# Editing a nanobody against a GRAM domain-containing protein

The target is a GRAM domain-containing protein from Gammaproteobacteria: MESQTIKSTVAAVQNGVARADGKLSLTVSDLSFVPYNTQLGLGPYSIPRGEITKVEKCLGKGGGIMPVTRDALRITLDGGKQFEFILANPEDWLALLTA

The starting binder is a 119-residue nanobody: QVQLAETGGGLVQPGGARTLSCAASESISSFGLMGWYRQAPGKPRELVAEITSGGKTDYGDSLKGRFTISRDNAANTVNLQMNNLAPEDTALYYCNADRRDGGGFGEYWGQGTQVTVSS

Backbone model:
């Protein structure tokens, strides 16, 4: 069964003070992030959808402790690992990920 | 206020070809990702093709070889050339665009253009 891309968007992954821009893509089986600049050490990430236990809105940060946007999502996996993505229209992505 | 406008839809015979165009109210170079999605009645929306500002393209797996996406900077459009159309290609085709917008990102959709492939 091929992995048909449902939706892609430009996004940034954030981890503490570090962030990297890239493409976030959703298939029936995976949520994938491919950074545009591989030298930043953030990604690529391949997140099996079956391991996602929680998706919630969070704050996007501009490389510091202060938020610069409300348009971000936190993805929590089985075992507690988390990913945070800054992206447009997080409500649309929340709906896609929890359907 | 970014606006995207699709043109080029309509009725086409099986085996035919059609080019869809998406005009933007701002320079298409401002968008890091633009693309085409489609939705047929009773089916989920699906990616048809996408193109980055640097020219890298990607396509839905079932659509490779028949559809081509391109940017036309002079016309300020993103175009979808569709060849060898079949009734299964009947759908509402949407233009989509994404870019950085302040501290976050913006996403924009057109209203869609209908392509109908008669059997």
């Amino acid at each position: 069964m091929e992995s048909q891309t449902i939706k892609s968007t430009v996004a940034a992954v954030q981890n503490g003070v570090a962030r990297a821009d890239g493409k976030l893509s959703l298939t029936v089986s995976d949520l994938s992030f491919v950074p545009y600049n591989t030298q930043l050490g953030l990604g690529p990430y391949s997140i099996p959808r079956g391991e996602i236990t929680k998706v919630e809105k969070c704050l996007g940060k501009g490389g510091g402790i202060m938020p610069v946007t409300r348009d971000a999502l936190r993805i929590t996996l089985d075992g507690g690992k988390q990913f945070e993505f800054i992206l447009a229209n997080p409500e649309d992505w929340l709906a896609l990920l929890t359907a | 206020q970014v606006q995207l406008a699709e043109t080029g839809g309509g009725l086409v015979q099986p085996g035919g070809a059609r080019t869809l165009s998406c005009a933007a109210s701002e320079s298409i170079s401002s968008f890091g990702l633009m693309g085409w999605y489609r939705q047929a009645p009773g089916k989920p929306r699906e990616l048809v093709a996408e193109i980055t500002s640097g020219g890298k393209t990607d396509y839905g797996d079932s659509l490779k070889g028949r559809f081509t996406i391109s940017r036309d900077n002079a016309a300020n459009t993103v175009n979808l050339q569709m060849n060898n159309l079949a009734p299964e290609d009947t759908a509402l085709y949407y233009c989509n665009a994404d870019r950085r917008d302040g501290g976050g990102f913006g996403e924009y959709w057109g209203q869609g253009t209908q392509v109908t492939v008669s059997s």

The site centres on the target's strand from I6 to A12, with R19, D21 and K23 on a further strand and a largely nonpolar stretch at I86, L87 and A88. The nanobody meets it with CDR1, CDR2, CDR3 and part of its framework. Numbering runs sequentially along each chain, without an antibody scheme.

All structures and binding effects here are computed predictions, and none is measured. Each candidate is an edit of the template, meaning the best design so far, and is compared with it.

## 1. Candidate L33S

The L33S variant is predicted to associate far less readily than the template. In CDR1, the binder's L33 rests against target S8, T9 and V10. With serine there is no reliable model of the complex, perhaps because so small and polar a side chain cannot cover the strand.

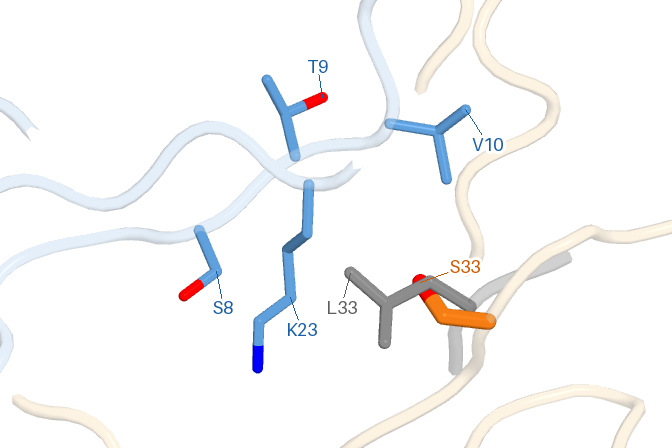
L33S laid onto the template's pose near target S8, T9, V10 and K23, with the old side chain gray, the new one orange and target residues blue. Dashes in these pictures mark polar contacts in a single prediction; a bond that most other predictions lack is treated as absent in the text.

## 2. Candidate L33N

Relative to the template, L33N is expected to bind far worse, and it too gives no dependable pose. Asparagine is closer to leucine in size but ends in a polar amide, which suggests that nonpolar character matters beside target V10.

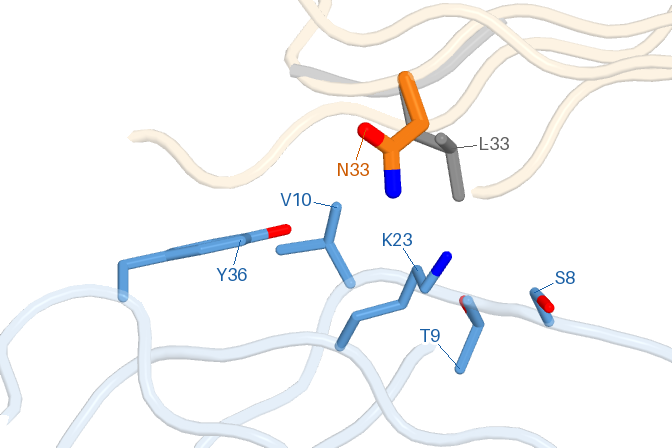
L33N laid onto the template's pose near target S8, T9, V10 and K23.

## 3. Candidate E107R

The E107R variant's predicted affinity sinks far below the template's. In CDR3, the binder's E107 forms a salt bridge with target K7 and a hydrogen bond with target N89, although it lies near the like-charged target D92. Arginine might suit D92, but it plausibly repels K7, and the complex cannot be modelled with confidence.

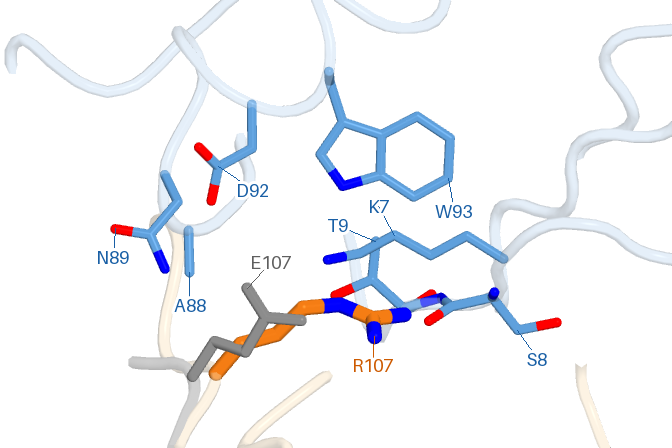
E107R laid onto the template's pose near target K7, N89 and D92.

## 4. Candidate R100W

With R100W, the nanobody is expected to engage the target much less readily. The binder's R100, in CDR3, pairs with target D21 while sitting close to the positive target R19. Tryptophan removes both the repulsion and the salt bridge. No trustworthy pose emerges, so the bridge may matter more.

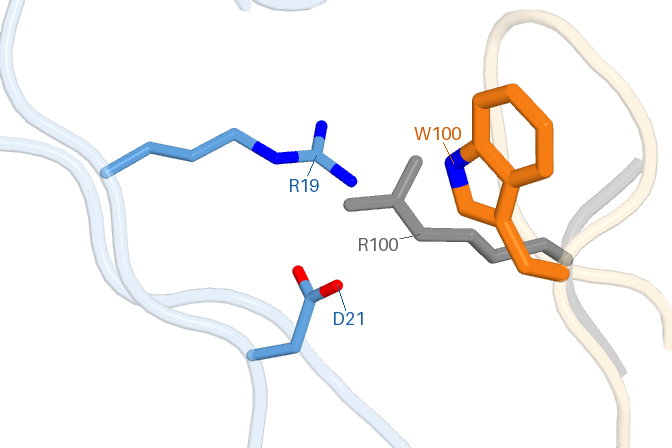
R100W beside target R19 and D21.

## 5. Candidate G103Y

Compared with the template, G103Y is predicted to bind far worse. The binder's G103, in CDR3, only grazes target R19, V68, T69 and I86. A ring could in principle add contact here, but tyrosine yields no reliable pose, leaving the cause unclear.

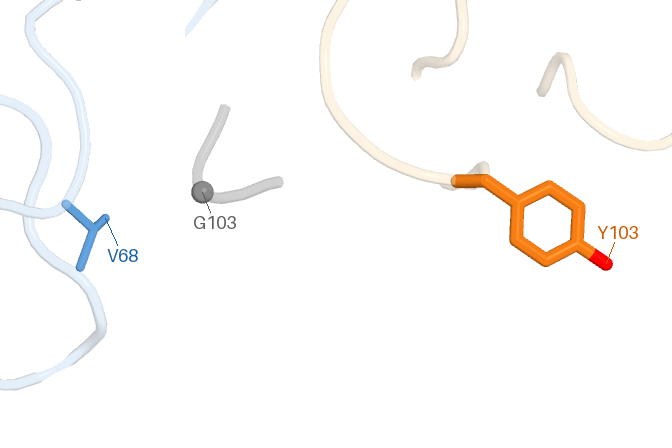
G103Y laid onto the template's pose near target V68.

## 6. Candidate L33F

Computed affinity drops far below the template's with L33F, and the binder's placement is uncertain. Phenylalanine is nonpolar like leucine, but larger and flatter. Together with the serine and asparagine results, this suggests that the surface at target S8 to V10 selects for shape as well as hydrophobicity.

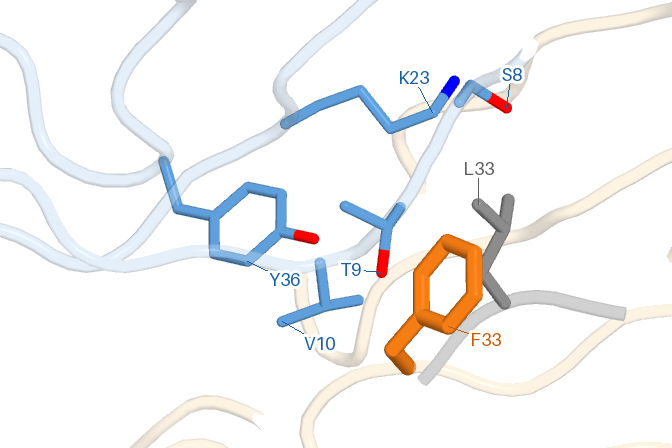
L33F beside target S8, T9, V10, K23 and Y36.

## 7. Candidate E107M

The E107M variant is predicted to associate far less readily than the template, again without a dependable pose. Methionine can neither pair with target K7 nor replace glutamate's hydrogen bond to target N89. Relieving the repulsion from target D92 apparently does not make up for that.

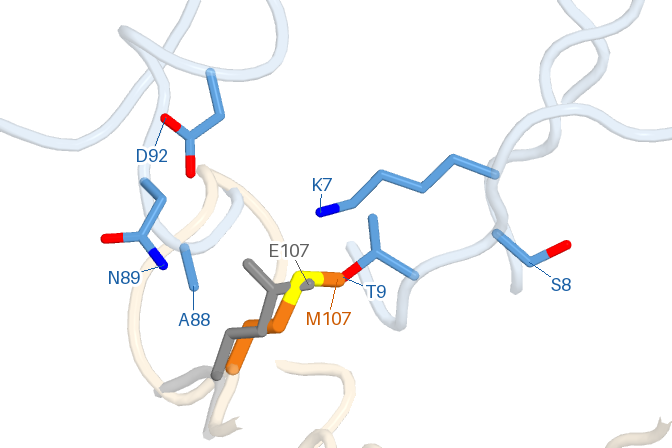
E107M laid onto the template's pose near target K7, N89 and D92.

## 8. Candidate G103W

Relative to the template, G103W is predicted to bind better. Where glycine hardly made contact, the binder's W103 lies against target G62 and V68 and makes a backbone hydrogen bond with target R19. The broad indole ring plausibly covers surface that was left unused. Bulk alone is not the explanation, since tyrosine fared badly, and the contacts do not reveal why the rings differ so much. G103W joins the template.

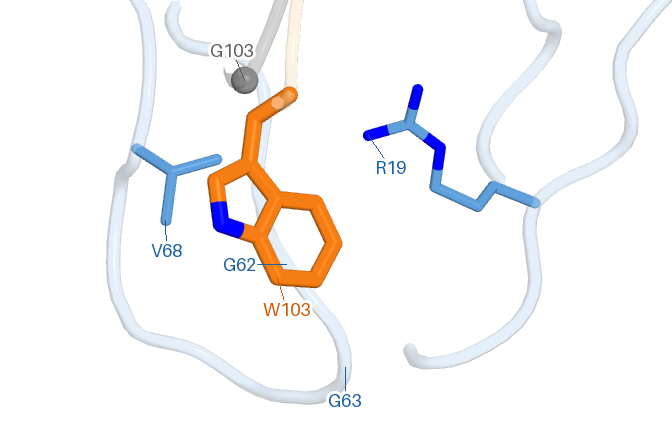
G103W among target R19, G62, G63 and V68.

## 9. Candidate F105V

The F105V variant's predicted affinity falls below the template's. In CDR3, the binder's F105 spans a nonpolar patch made of target V10, A11, A12, I86, L87 and A88. Valine keeps L87 and A88 and touches target D71, but loses the rest. Binder D98, R100 and W103 pick up packing nearby, seemingly too little to replace the ring.

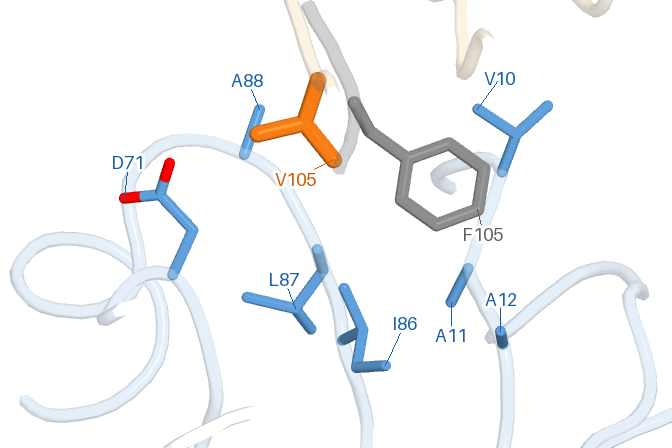
F105V beside target V10 to A12, D71 and I86 to A88.

## 10. Candidate F105L

With F105L, association is predicted to be far less favorable than with the template. Leucine holds most of phenylalanine's contacts, losing only target A12. The patch may prefer a flat aromatic face, but the contacts do not explain why leucine fares worse than valine.

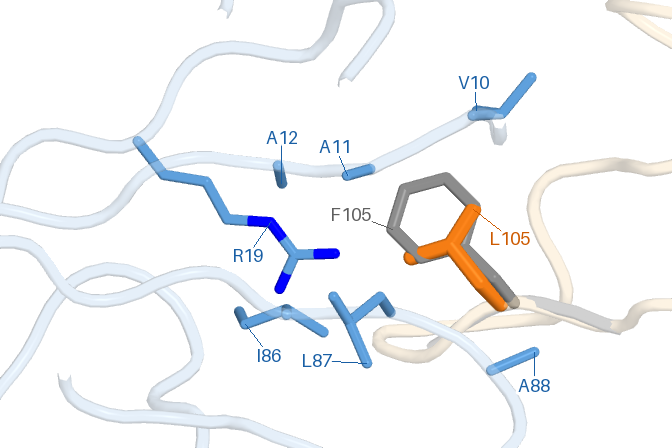
F105L beside target V10 to A12, R19 and I86 to A88.

## 11. Candidate D98N

Compared with the template, D98N is expected to bind better. The binder's D98, in CDR3, hydrogen-bonds to target T9 and touches target V10. Asparagine keeps these interactions and also packs against T9, while binder D61 loses a contact with target Q4. No salt bridge is given up, and a neutral amide is likely cheaper to bury than a carboxylate. The template now carries D98N+G103W.

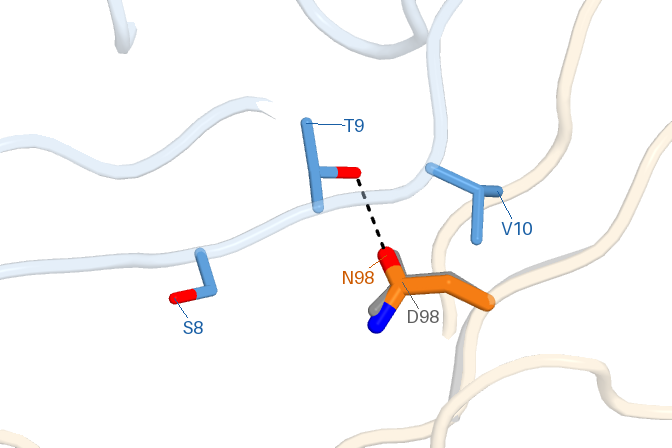
D98N beside target S8, T9 and V10.

## 12. Candidate R100W on the current template

On this background, R100W sends predicted affinity far below the template's. This time there is a pose to read: tryptophan leans on target R19, and the salt bridge to target D21 is gone. Binder W103 also loses target V68, although binder D58 gains a salt bridge with target K23. The repeated result supports the idea that the pairing with D21 is worth the nearby like charge.

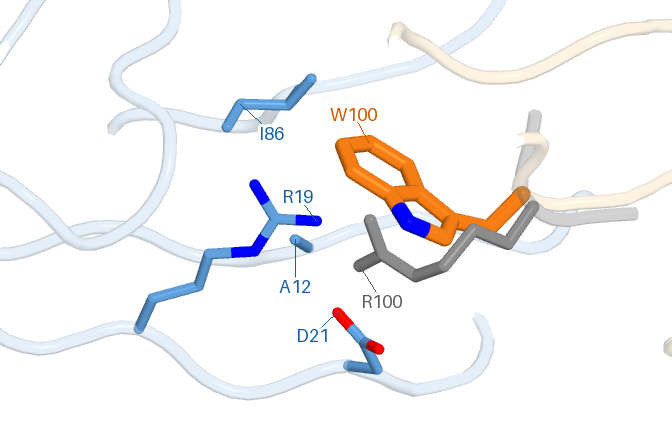
R100W among target A12, R19, D21 and I86.

## 13. Candidate F105K

The F105K variant is expected to associate far less readily than the template. Lysine leaves the nonpolar patch that phenylalanine covered and only brushes target N89. Its charge would be costly to bury there, which probably explains the retreat. Elsewhere, the hydrogen bond to target Q4 passes from binder D61 to binder E46.

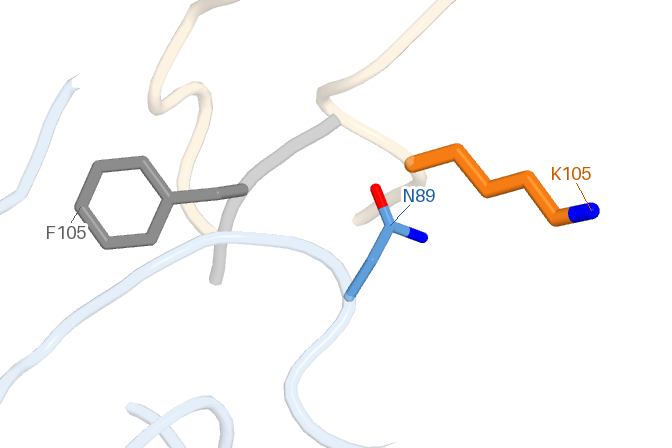
F105K near target N89, with the template laid onto the new pose.

## 14. Candidate E50K

Relative to the template, E50K is predicted to bind far worse. In CDR2, the binder's E50 hydrogen-bonds to target S8 and forms a salt bridge with target K23. Reversing its charge would set lysine against lysine, a likely reason why no convincing pose is found.

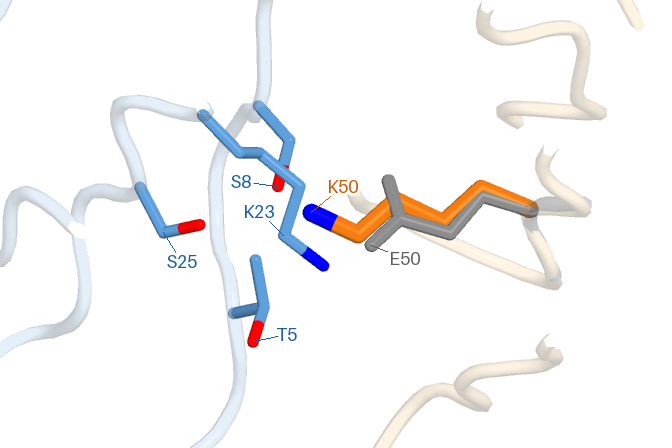
E50K laid onto the template's pose near target T5, S8, K23 and S25.

## 15. Candidate G32P

The G32P variant's predicted affinity rises above the template's. In CDR1, the binder's G32 makes only faint contact with target V10, whereas proline's nonpolar ring settles against it. Proline may also stiffen the loop, lowering the cost of binding. Elsewhere, binder D58 gains a hydrogen bond to target T5, and binder L47 loses a backbone hydrogen bond with target Q4. The template becomes G32P+D98N+G103W.

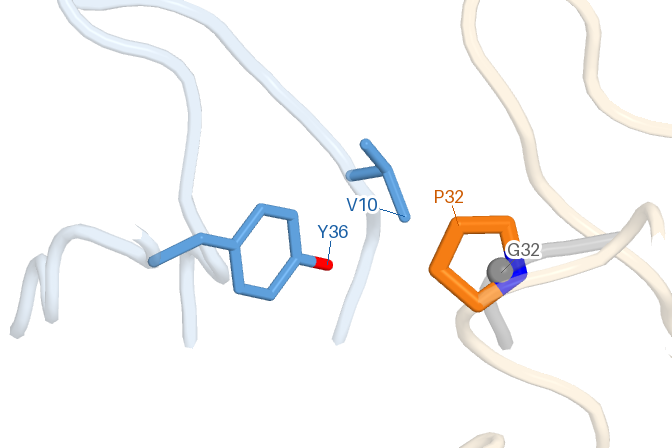
G32P beside target V10 and Y36.

## 16. Candidate E107D

With E107D, the nanobody is predicted to associate less readily than the template. Aspartate keeps the hydrogen bond to target N89 and remains near target D92, but the salt bridge to target K7 disappears. Being one methylene shorter than glutamate, it probably cannot reach.

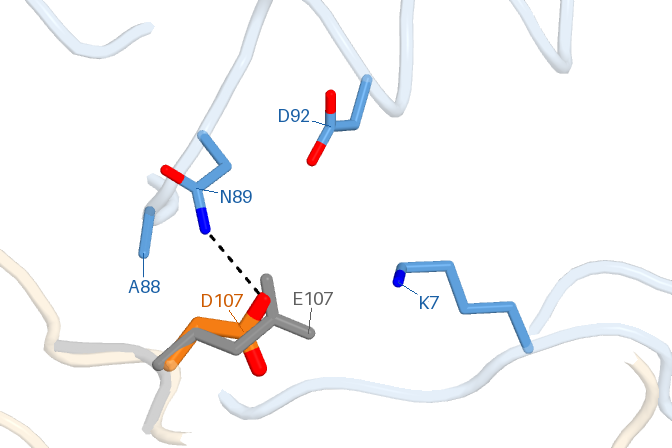
E107D among target K7, A88, N89 and D92.

## 17. Candidate E107Q

Compared with the template, E107Q is predicted to bind far worse. Glutamine keeps the hydrogen bond to target N89 and removes the repulsion from target D92, but cannot form the salt bridge to target K7. Binder Y37 also loses its packing on K7, and binder L33 takes over target V10 from binder P32. Since aspartate is the mildest replacement here, negative charge seems to help even without a direct bridge.

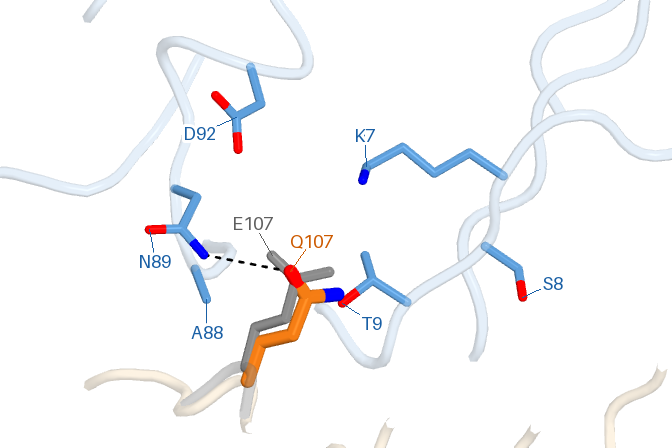
E107Q among target K7, A88, N89 and D92.

## What this target wants from a binder

The best design overall is G32P+D98N+G103W, predicted to bind far better than the start and modelled with a confident interface: QVQLAETGGGLVQPGGARTLSCAASESISSFPLMGWYRQAPGKPRELVAEITSGGKTDYGDSLKGRFTISRDNAANTVNLQMNNLAPEDTALYYCNANRRDGWGFGEYWGQGTQVTVSS

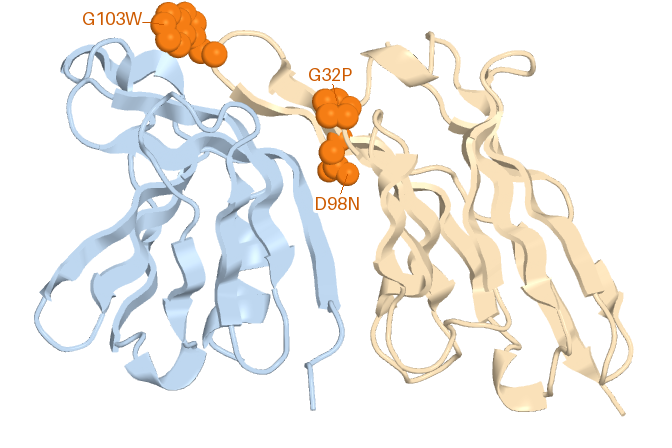
The whole final complex, with the target pale blue, the binder pale orange and the side chains at G32P, D98N and G103W as orange spheres.

The predictions favor close, uncharged cover over the target's strand around T9 and V10. On the binder, that means proline at 32, leucine at 33 and asparagine at 98. They also favor phenylalanine at 105, across the patch of target V10 to A12 and I86 to A88, and tryptophan at 103, against target V68.

Around this core, the models favor charges with a direct partner: binder E50 with target K23, binder R100 with target D21, and binder E107 with target K7. The last two appear worth keeping despite like-charged neighbors. Binder Y37, L47 and D58 also contact the target between T5 and S8, but no candidate tests them.

The predictions argue against reversing or removing those paired charges, or shortening the glutamate at 107. They also disfavor polar or aromatic replacements at 33, aliphatic or charged ones at 105, and tyrosine at 103. The favored edits instead add packing where a glycine offered little, or neutralize a charge that had no salt bridge to make.